Nanobody substitutions at the surface of a Bradyrhizobium HNH domain-containing protein

A lone tryptophan was the most distinctive residue of the binding site on the target, an HNH domain-containing protein from Bradyrhizobium. The site also held several charged side chains and a helical stretch rich in leucine, isoleucine and valine.

The target sequence, possibly one domain of the protein: MADVIYKRCYFDWGGRCAYCDVALSRQKTGGNVKASIDHFIPLAKGGQNGRSNRVLACYPCNLAKGDTDPRETNQWPDVEQRLAEIAATPLLSHGKLRQLIPELVKQLGVGA

The starting nanobody: QVQLQESGGGLVQPGGSLRLSCAASGFSVRFSIMSWVRQAPGEGREWVSSIAPGGSDIYYADSVKGRFTIARDNVKNTLYLLMDSLKSDDTAVYYCARLNLAKNTASWGQGTQVTVSS

Predicted structure:
Amino acid sequence: MADVIYKRCYFDWGGRCAYCDVALSRQKTGGNVKASIDHFIPLAKGGQNGRSNRVLACYPCNLAKGDTDPRETNQWPDVEQRLAEIAATPLLSHGKLRQLIPELVKQLGVGA
Amino acid sequence: QVQLQESGGGLVQPGGSLRLSCAASGFSVRFSIMSWVRQAPGEGREWVSSIAPGGSDIYYADSVKGRFTIARDNVKNTLYLLMDSLKSDDTAVYYCARLNLAKNTASWGQGTQVTVSS
Repeated sequence: MADVIYKRCYFDWGGRCAYCDVALSRQKTGGNVKASIDHFIPLAKGGQNGRSNRVLACYPCNLAKGDTDPRETNQWPDVEQRLAEIAATPLLSHGKLRQLIPELVKQLGVGA
Repeated sequence: QVQLQESGGGLVQPGGSLRLSCAASGFSVRFSIMSWVRQAPGEGREWVSSIAPGGSDIYYADSVKGRFTIARDNVKNTLYLLMDSLKSDDTAVYYCARLNLAKNTASWGQGTQVTVSS
């Protein structure tokens, strides 16, 4: 797993399994479970190999999902929504988020 | 439709504590940038705290750092603000907000009044 791809996926999903919300890390340490990268729409089902289809998951959830096509089962609508937001948002760092959030709140506090 | 409903405000003495809740529907709190914002009488809105998707990135305004804690319950789809060591300057209407950075928009609740007075 490429270091850059892992770090970006980890950031996009907040370091937790998208499916069961357990805390993850690159290595199993302390209370954290080892992270994996899942293709939300499996590659075997035509899923793309890119950020808009990468989901951070623990190995048990990844294996349990297997080649299930979420477009057919509709099991994870909140994961699908998050992927759409990730695809529409440029890559952001912690520093950039810290900068943008107060600015956005100030701007939007004038109205709905 | 996206809905946010704040509760838990009230009158409290200086030094006291309150827990605010924000019940959310129409989206998943755990995958959203959720924020608390407050507005005192005659003032503009002031950012208080935010929690990023997944919960690992938490931000506080300097004025509340160390006294307030933002938290969420993904099962109940609810955001919290735990307020300790309250001061008169904390008197405000507190709003829960969901930020959408991709669209440069926010959804707001109706707010809950917090009054800190002796």

All structures and effects on binding described here were calculated, and none was measured. Residues are numbered sequentially along each chain, without an antibody numbering scheme.

At the start, the binder's CDR1 lay against target Trp13, Asp21 and Asp78, CDR2 reached target His94, and framework and CDR3 residues covered target Ile101 and Val105. Each mutant was compared with the parent sequence, meaning the best design up to that point.

1. Changing binder phenylalanine 31 to threonine, in CDR1, was predicted to be deleterious. The ring had rested against target Trp13, Ala18, Asp78, Val79 and Arg82. The mutant gave no reliable bound arrangement, but a small polar side chain probably covered this partly nonpolar patch poorly.

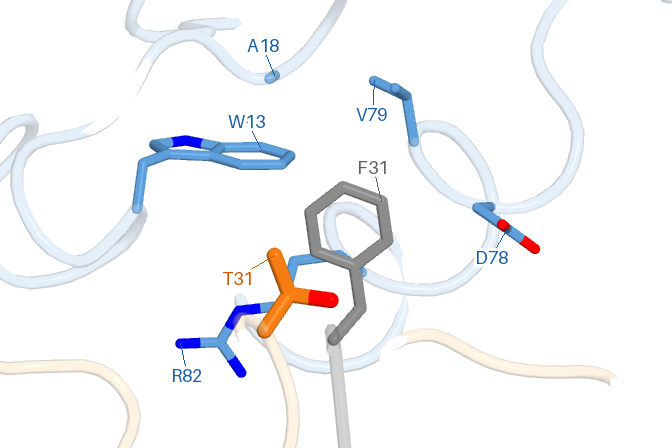
Binder phenylalanine 31 (old side chain, gray) to threonine (new side chain, orange), with target Trp13, Ala18, Asp78, Val79 and Arg82 in blue. Each close-up shows one of several predicted models, with close polar atoms joined by dashes; the text goes by what most predictions agree on, which may be fewer bonds.

2. The CDR3 substitution of leucine 101 to glycine was disfavored by the calculation. The leucine had only grazed target Leu92, Leu97 and Leu104, and the mutant's contacts were uncertain. Glycine may have removed useful nonpolar cover or made the loop too flexible.

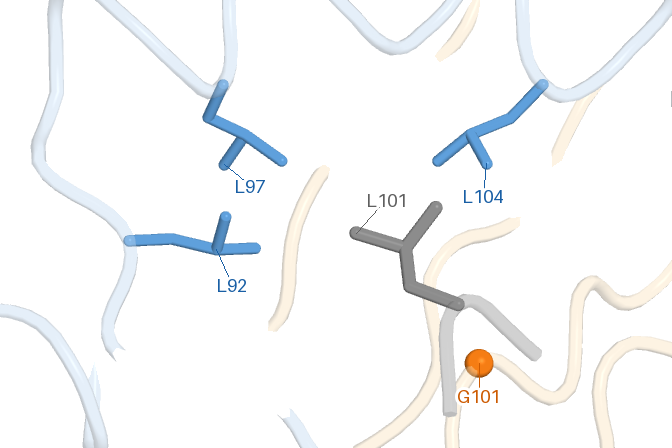
Binder leucine 101 to glycine, with target Leu92, Leu97 and Leu104.

3. Changing arginine 30 to histidine in CDR1 was predicted to destabilize the complex. Arginine had hydrogen-bonded to the backbone of target Cys17 and Ala18 and formed salt bridges with Asp21 and Asp78. Histidine could not be placed reliably; being shorter and mostly uncharged, it was unlikely to reproduce that network.

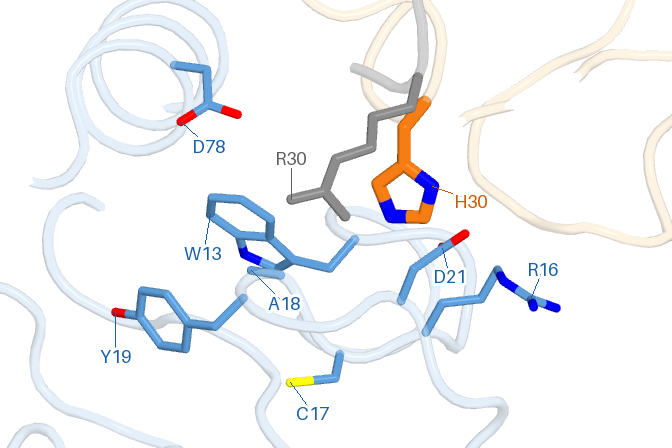
Binder arginine 30 to histidine, with target residues including Cys17, Ala18, Asp21 and Asp78.

4. The mutant taking binder arginine 30 to valine was expected to be a weaker binder. Its geometry was unresolved, but valine's side chain has neither charge nor hydrogen-bond donors, so it presumably left the same target acids and backbone groups without a partner.

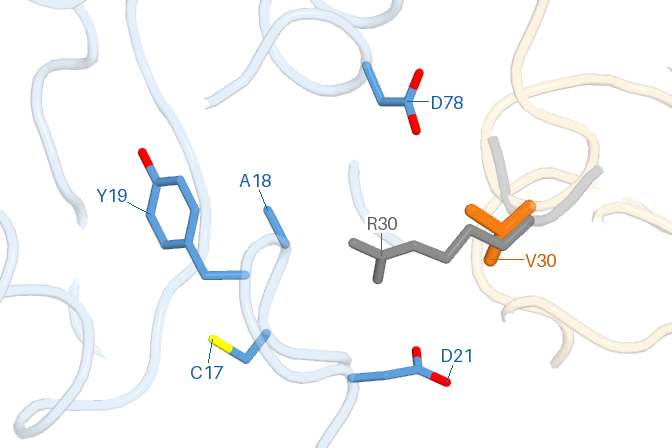
Binder arginine 30 to valine, with target Cys17, Ala18, Tyr19, Asp21 and Asp78.

5. In CDR3, threonine 105 to isoleucine was predicted to be neutral and was not kept. Both side chains merely brushed target Leu108, so the added hydrophobicity apparently found little use. Among other shifts, target Glu85 exchanged its salt bridge with binder Arg98 for a hydrogen bond to the backbone of binder Leu101.

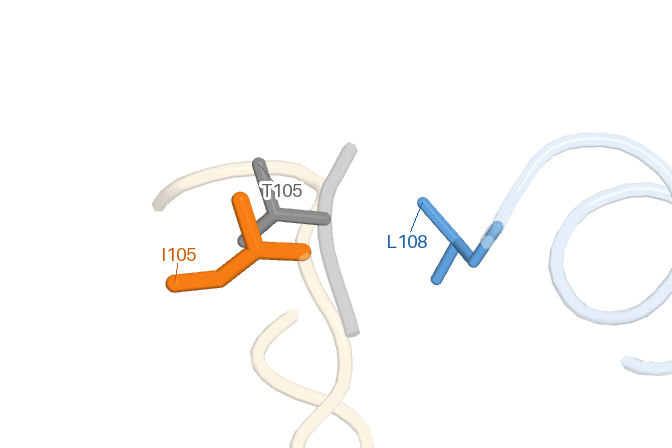
Binder threonine 105 to isoleucine, with target Leu108.

6. The CDR2 substitution of aspartate 57 to glutamate left predicted binding about the same, and the parent sequence was retained. Aspartate had leaned on target His94 and hydrogen-bonded to it, whereas the longer glutamate only skimmed target Leu97. This suggested that the aspartate's contact brought little net benefit.

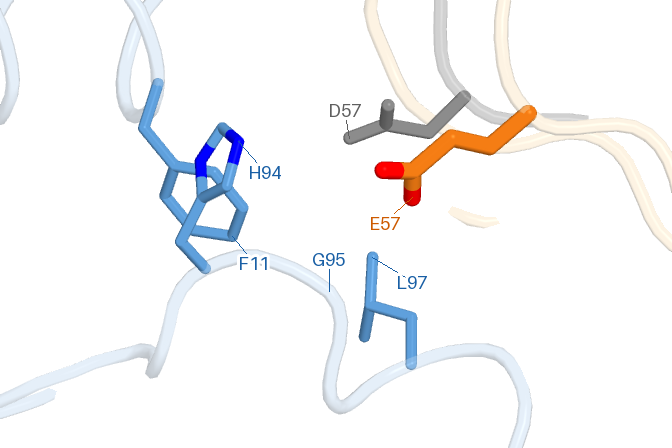
Binder aspartate 57 to glutamate, with target Phe11, His94, Gly95 and Leu97.

7. Changing alanine 106 to isoleucine in CDR3 was predicted to stabilize the complex. Alanine had scarcely reached target Leu108, while isoleucine settled against both Val105 and Leu108. The larger branched side chain probably buried more of this nonpolar helix face. Ile106 entered the parent sequence.

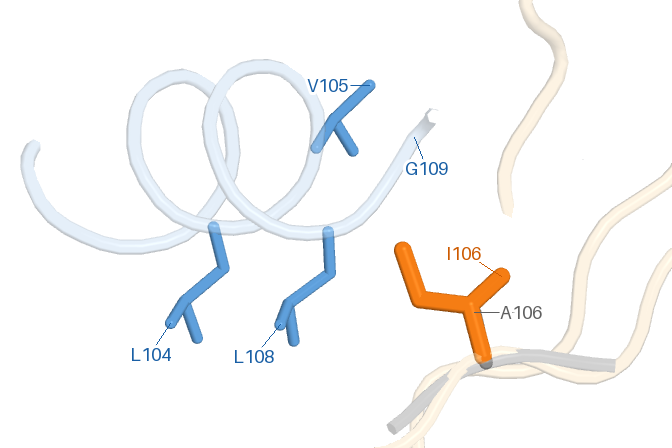
Binder alanine 106 to isoleucine, with target Leu104, Val105, Leu108 and Gly109.

8. Binder leucine 101 to tyrosine was strongly disfavored by the calculation. In the current parent sequence, this leucine lay against target Thr89 and Leu100. No dependable structure emerged for the mutant, though a rigid ring with a polar tip may have been hard to accommodate there.

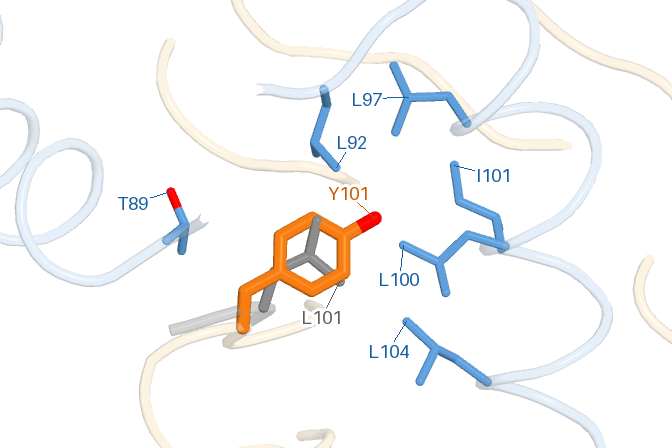
Binder leucine 101 to tyrosine, with target Thr89, Leu92, Leu97, Leu100, Ile101 and Leu104.

9. With phenylalanine 27 changed to aspartate in CDR1, the nanobody was predicted to bind more weakly. The ring had made only glancing contact with target Gln81, and aspartate found no lasting partner. Losses elsewhere included the hydrogen bond from binder Asn74 to target Asp21 and the salt bridge from binder Arg98 to target Glu85. The ring may therefore have supported the binder's own loop structure.

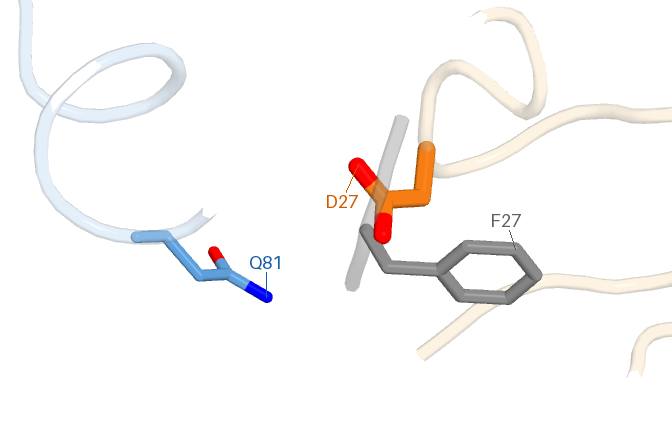
Binder phenylalanine 27 to aspartate, with target Gln81.

10. Binder aspartate 57 to serine was predicted to be beneficial. Serine preserved the hydrogen bond to target His94, binder Tyr59 gained one to the same histidine, and binder Leu99 met target Leu104. A small neutral side chain perhaps let Tyr59 approach more easily. Ser57 was carried forward with Ile106.

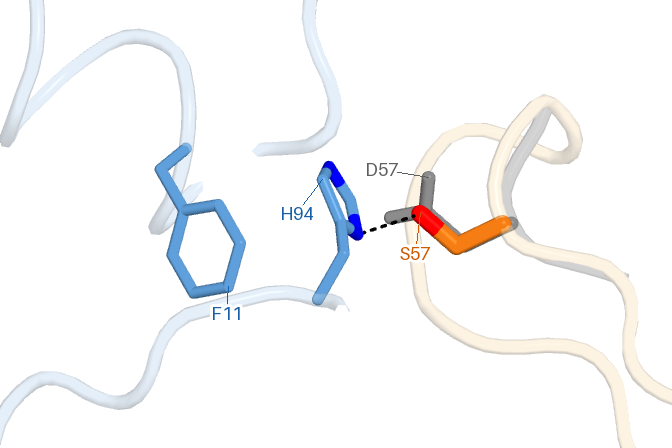
Binder aspartate 57 to serine, with target Phe11 and His94.

11. In CDR3, alanine 102 to proline was predicted to destabilize the complex. Alanine had touched target Ala88 and made a backbone hydrogen bond to Thr89. Proline contacted target Glu85 and Ala88 but lacked that bond, and binder Leu99 left target Leu104. Proline's constrained backbone and missing amide hydrogen were plausible causes.

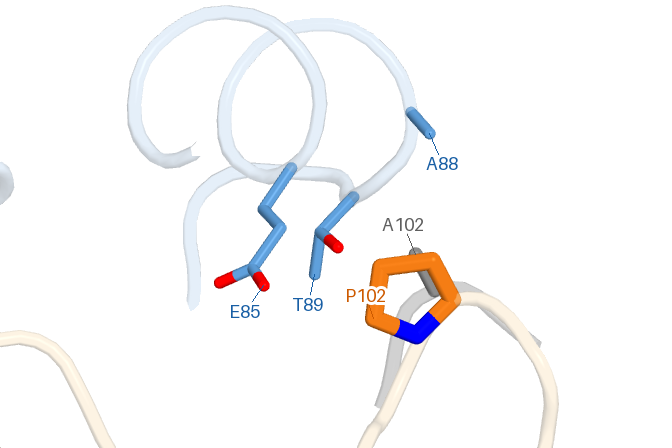
Binder alanine 102 to proline, with target Glu85, Ala88 and Thr89.

12. Binder phenylalanine 31 to leucine was favored by the calculation. Leucine stayed against target Trp13, Asp78 and Val79 while giving up Ala18 and Arg82. Binder Ser28 gained contact with target Asp78, and hydrogen bonds formed from binder Arg98 to target Gln81 and from the binder's Leu101 backbone to target Glu85, although salt bridges to target Asp21 and Glu85 disappeared. Leucine possibly let the loops settle while keeping the nonpolar cover that threonine lacked. It joined the parent sequence.

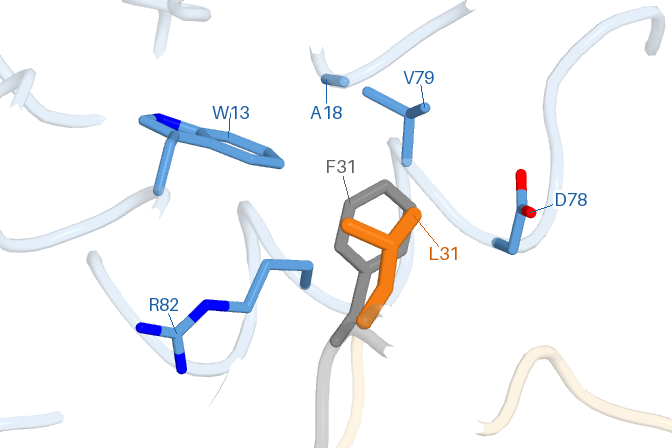
Binder phenylalanine 31 to leucine, with target Trp13, Ala18, Asp78, Val79 and Arg82.

13. Changing serine 56 to glycine in CDR2 was predicted to be neutral. Either residue sat at the fringe of target His94, so this side chain seemed to matter little, even though binder Arg98 lost its hydrogen bond to target Gln81. Serine was retained.

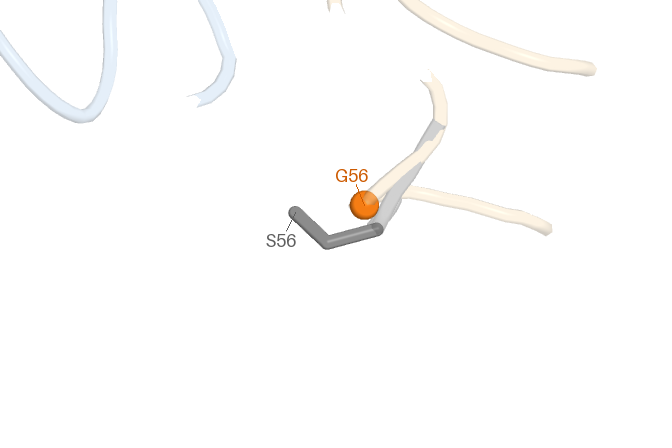
Binder serine 56 to glycine, with no target residue near enough to be drawn.

14. The CDR1 mutant taking serine 28 to aspartate was expected to be a far weaker binder. Serine had hydrogen-bonded to target Asp78. Aspartate remained against that residue, with a backbone hydrogen bond, but brought its own negative charge close to the target's. Repulsion was the likely explanation.

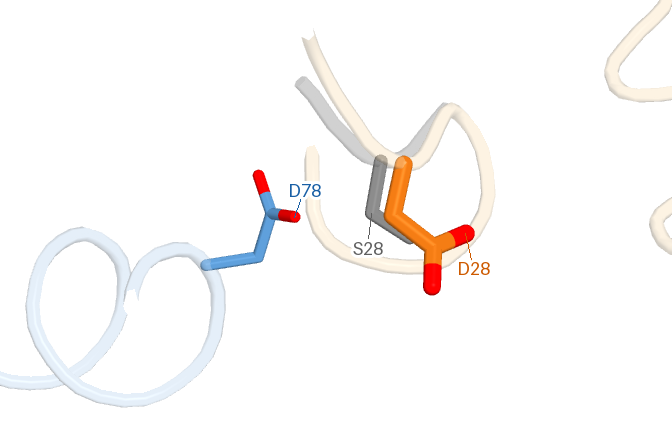
Binder serine 28 to aspartate, with target Asp78.

15. Binder isoleucine 106 to tryptophan was predicted to be highly deleterious. Tryptophan reached target Leu104 as well as Val105 and Leu108, but binder Trp108 lost contact with target Gly109. The wider contact did not explain so large a penalty; the bulky ring may have crowded its neighbors.

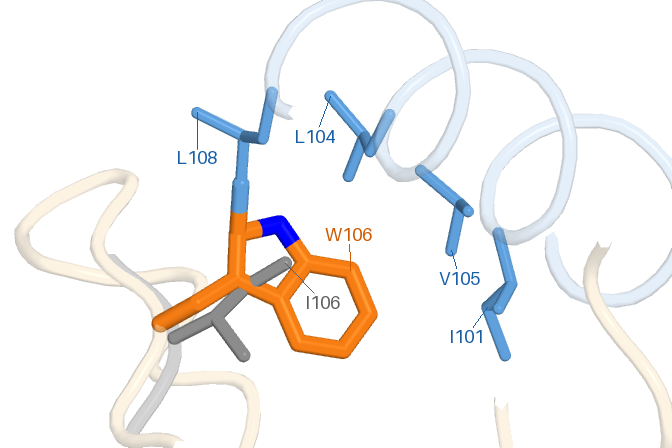
Binder isoleucine 106 to tryptophan, with target Ile101, Leu104, Val105 and Leu108.

16. In CDR2, proline 53 to glutamate was disfavored by the calculation. Proline had rested on target Arg82, and glutamate formed a salt bridge with it. Meanwhile, binder Leu101 lost its backbone hydrogen bond and packing with target Glu85, and binder Arg98 switched from target Gln81 to Glu85. Those shifts, or the loss of proline's rigidity, may have outweighed the new charge pairing.

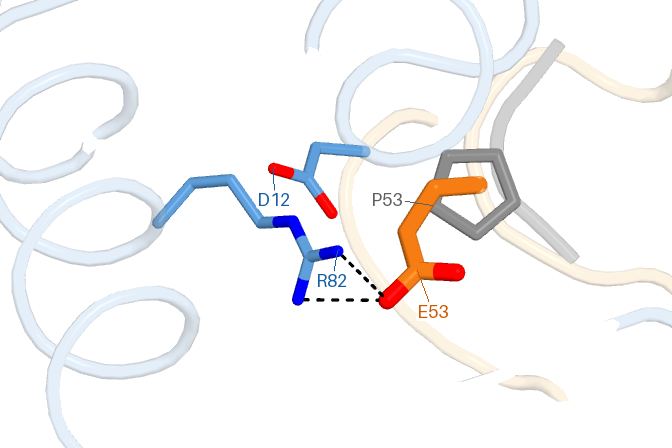
Binder proline 53 to glutamate, with target Asp12 and Arg82.

17. With binder arginine 30 changed to lysine, the mutant was predicted to bind far more weakly. Arginine had hydrogen-bonded to the backbone of target Ala18 and lain against Asp21, whereas lysine hardly reached either. As with histidine and valine, the missing feature was probably arginine's flat guanidinium group, for which positive charge alone was no replacement.

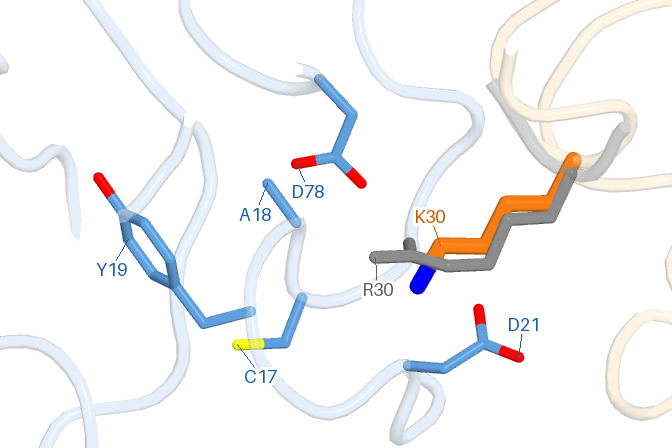
Binder arginine 30 to lysine, with target Cys17, Ala18, Tyr19, Asp21 and Asp78.

18. The CDR3 substitution of leucine 99 to asparagine was predicted to destabilize the complex greatly. Leucine had been part of the cluster around target Ile101. The mutant could not be modelled with confidence, but burying a polar amide against that hydrocarbon surface would probably have been costly.

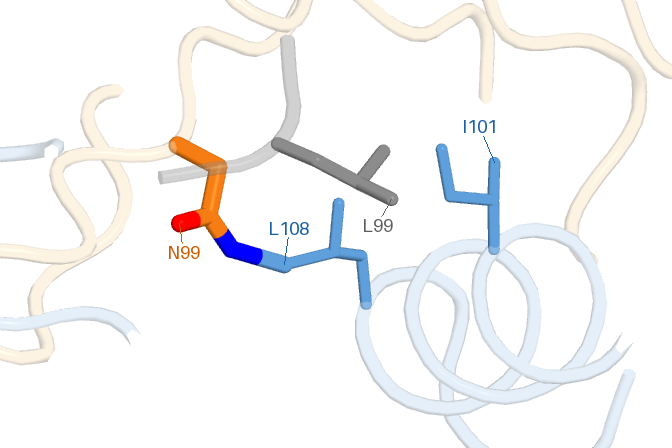
Binder leucine 99 to asparagine, with target Ile101 and Leu108.

19. Returning binder serine 57 to aspartate was predicted to be deleterious, so serine stayed. Aspartate still hydrogen-bonded to target His94 and also pressed against it, but binder Tyr59 lost its bond to that histidine. Renewed bonds from binder Arg30 to target Cys17 and Asp21 did not compensate. This supported the inference that serine helped by accommodating Tyr59.

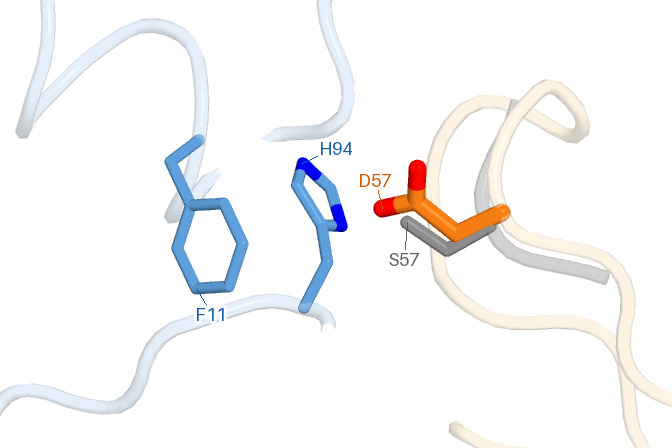
Binder serine 57 to aspartate, with target Phe11 and His94.

The best design overall was mutant 12, which combined phenylalanine 31 to leucine, aspartate 57 to serine and alanine 106 to isoleucine. It was predicted to bind far more tightly than the starting nanobody, and its interface was modelled with moderate confidence.

Its sequence: QVQLQESGGGLVQPGGSLRLSCAASGFSVRLSIMSWVRQAPGEGREWVSSIAPGGSSIYYADSVKGRFTIARDNVKNTLYLLMDSLKSDDTAVYYCARLNLAKNTISWGQGTQVTVSS

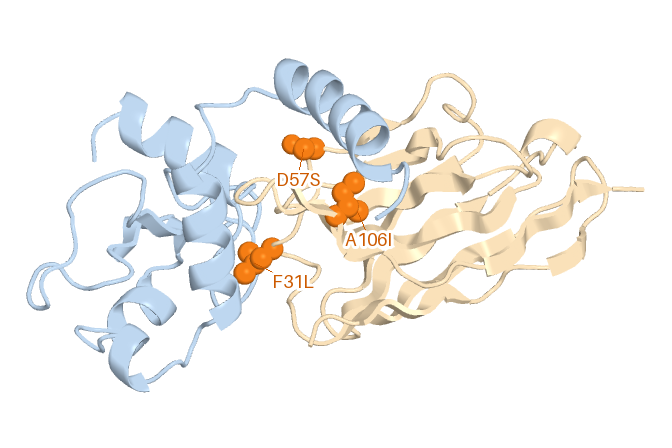
The whole final complex, with the target in pale blue, the binder in pale orange and the side chains that differ from the start as orange spheres.

Along the target's nonpolar helix, the predictions favored medium-sized aliphatic side chains: binder Leu99 against target Ile101, binder Leu101 against target Leu100 and nearby Thr89, and binder Ile106 against target Val105 and Leu108. Binder Ile33, Val37 and Trp47 also covered this face, although they were never varied.

In CDR1, the predictions favored leucine at position 31 against target Trp13 and Val79, arginine at 30 beside target Ala18 and Asp21, and an uncharged hydrogen-bonding serine at 28 beside target Asp78. In CDR2, they favored proline at 53 and a small neutral serine at 57, which shared target His94 with binder Tyr59.

The binder substitutions to avoid, by these calculations, were acids at 27, 28, 53 and 57, replacements for Arg30, small polar residues at 31 and 99, glycine at 101, proline at 102, and large aromatic rings at 101 and 106.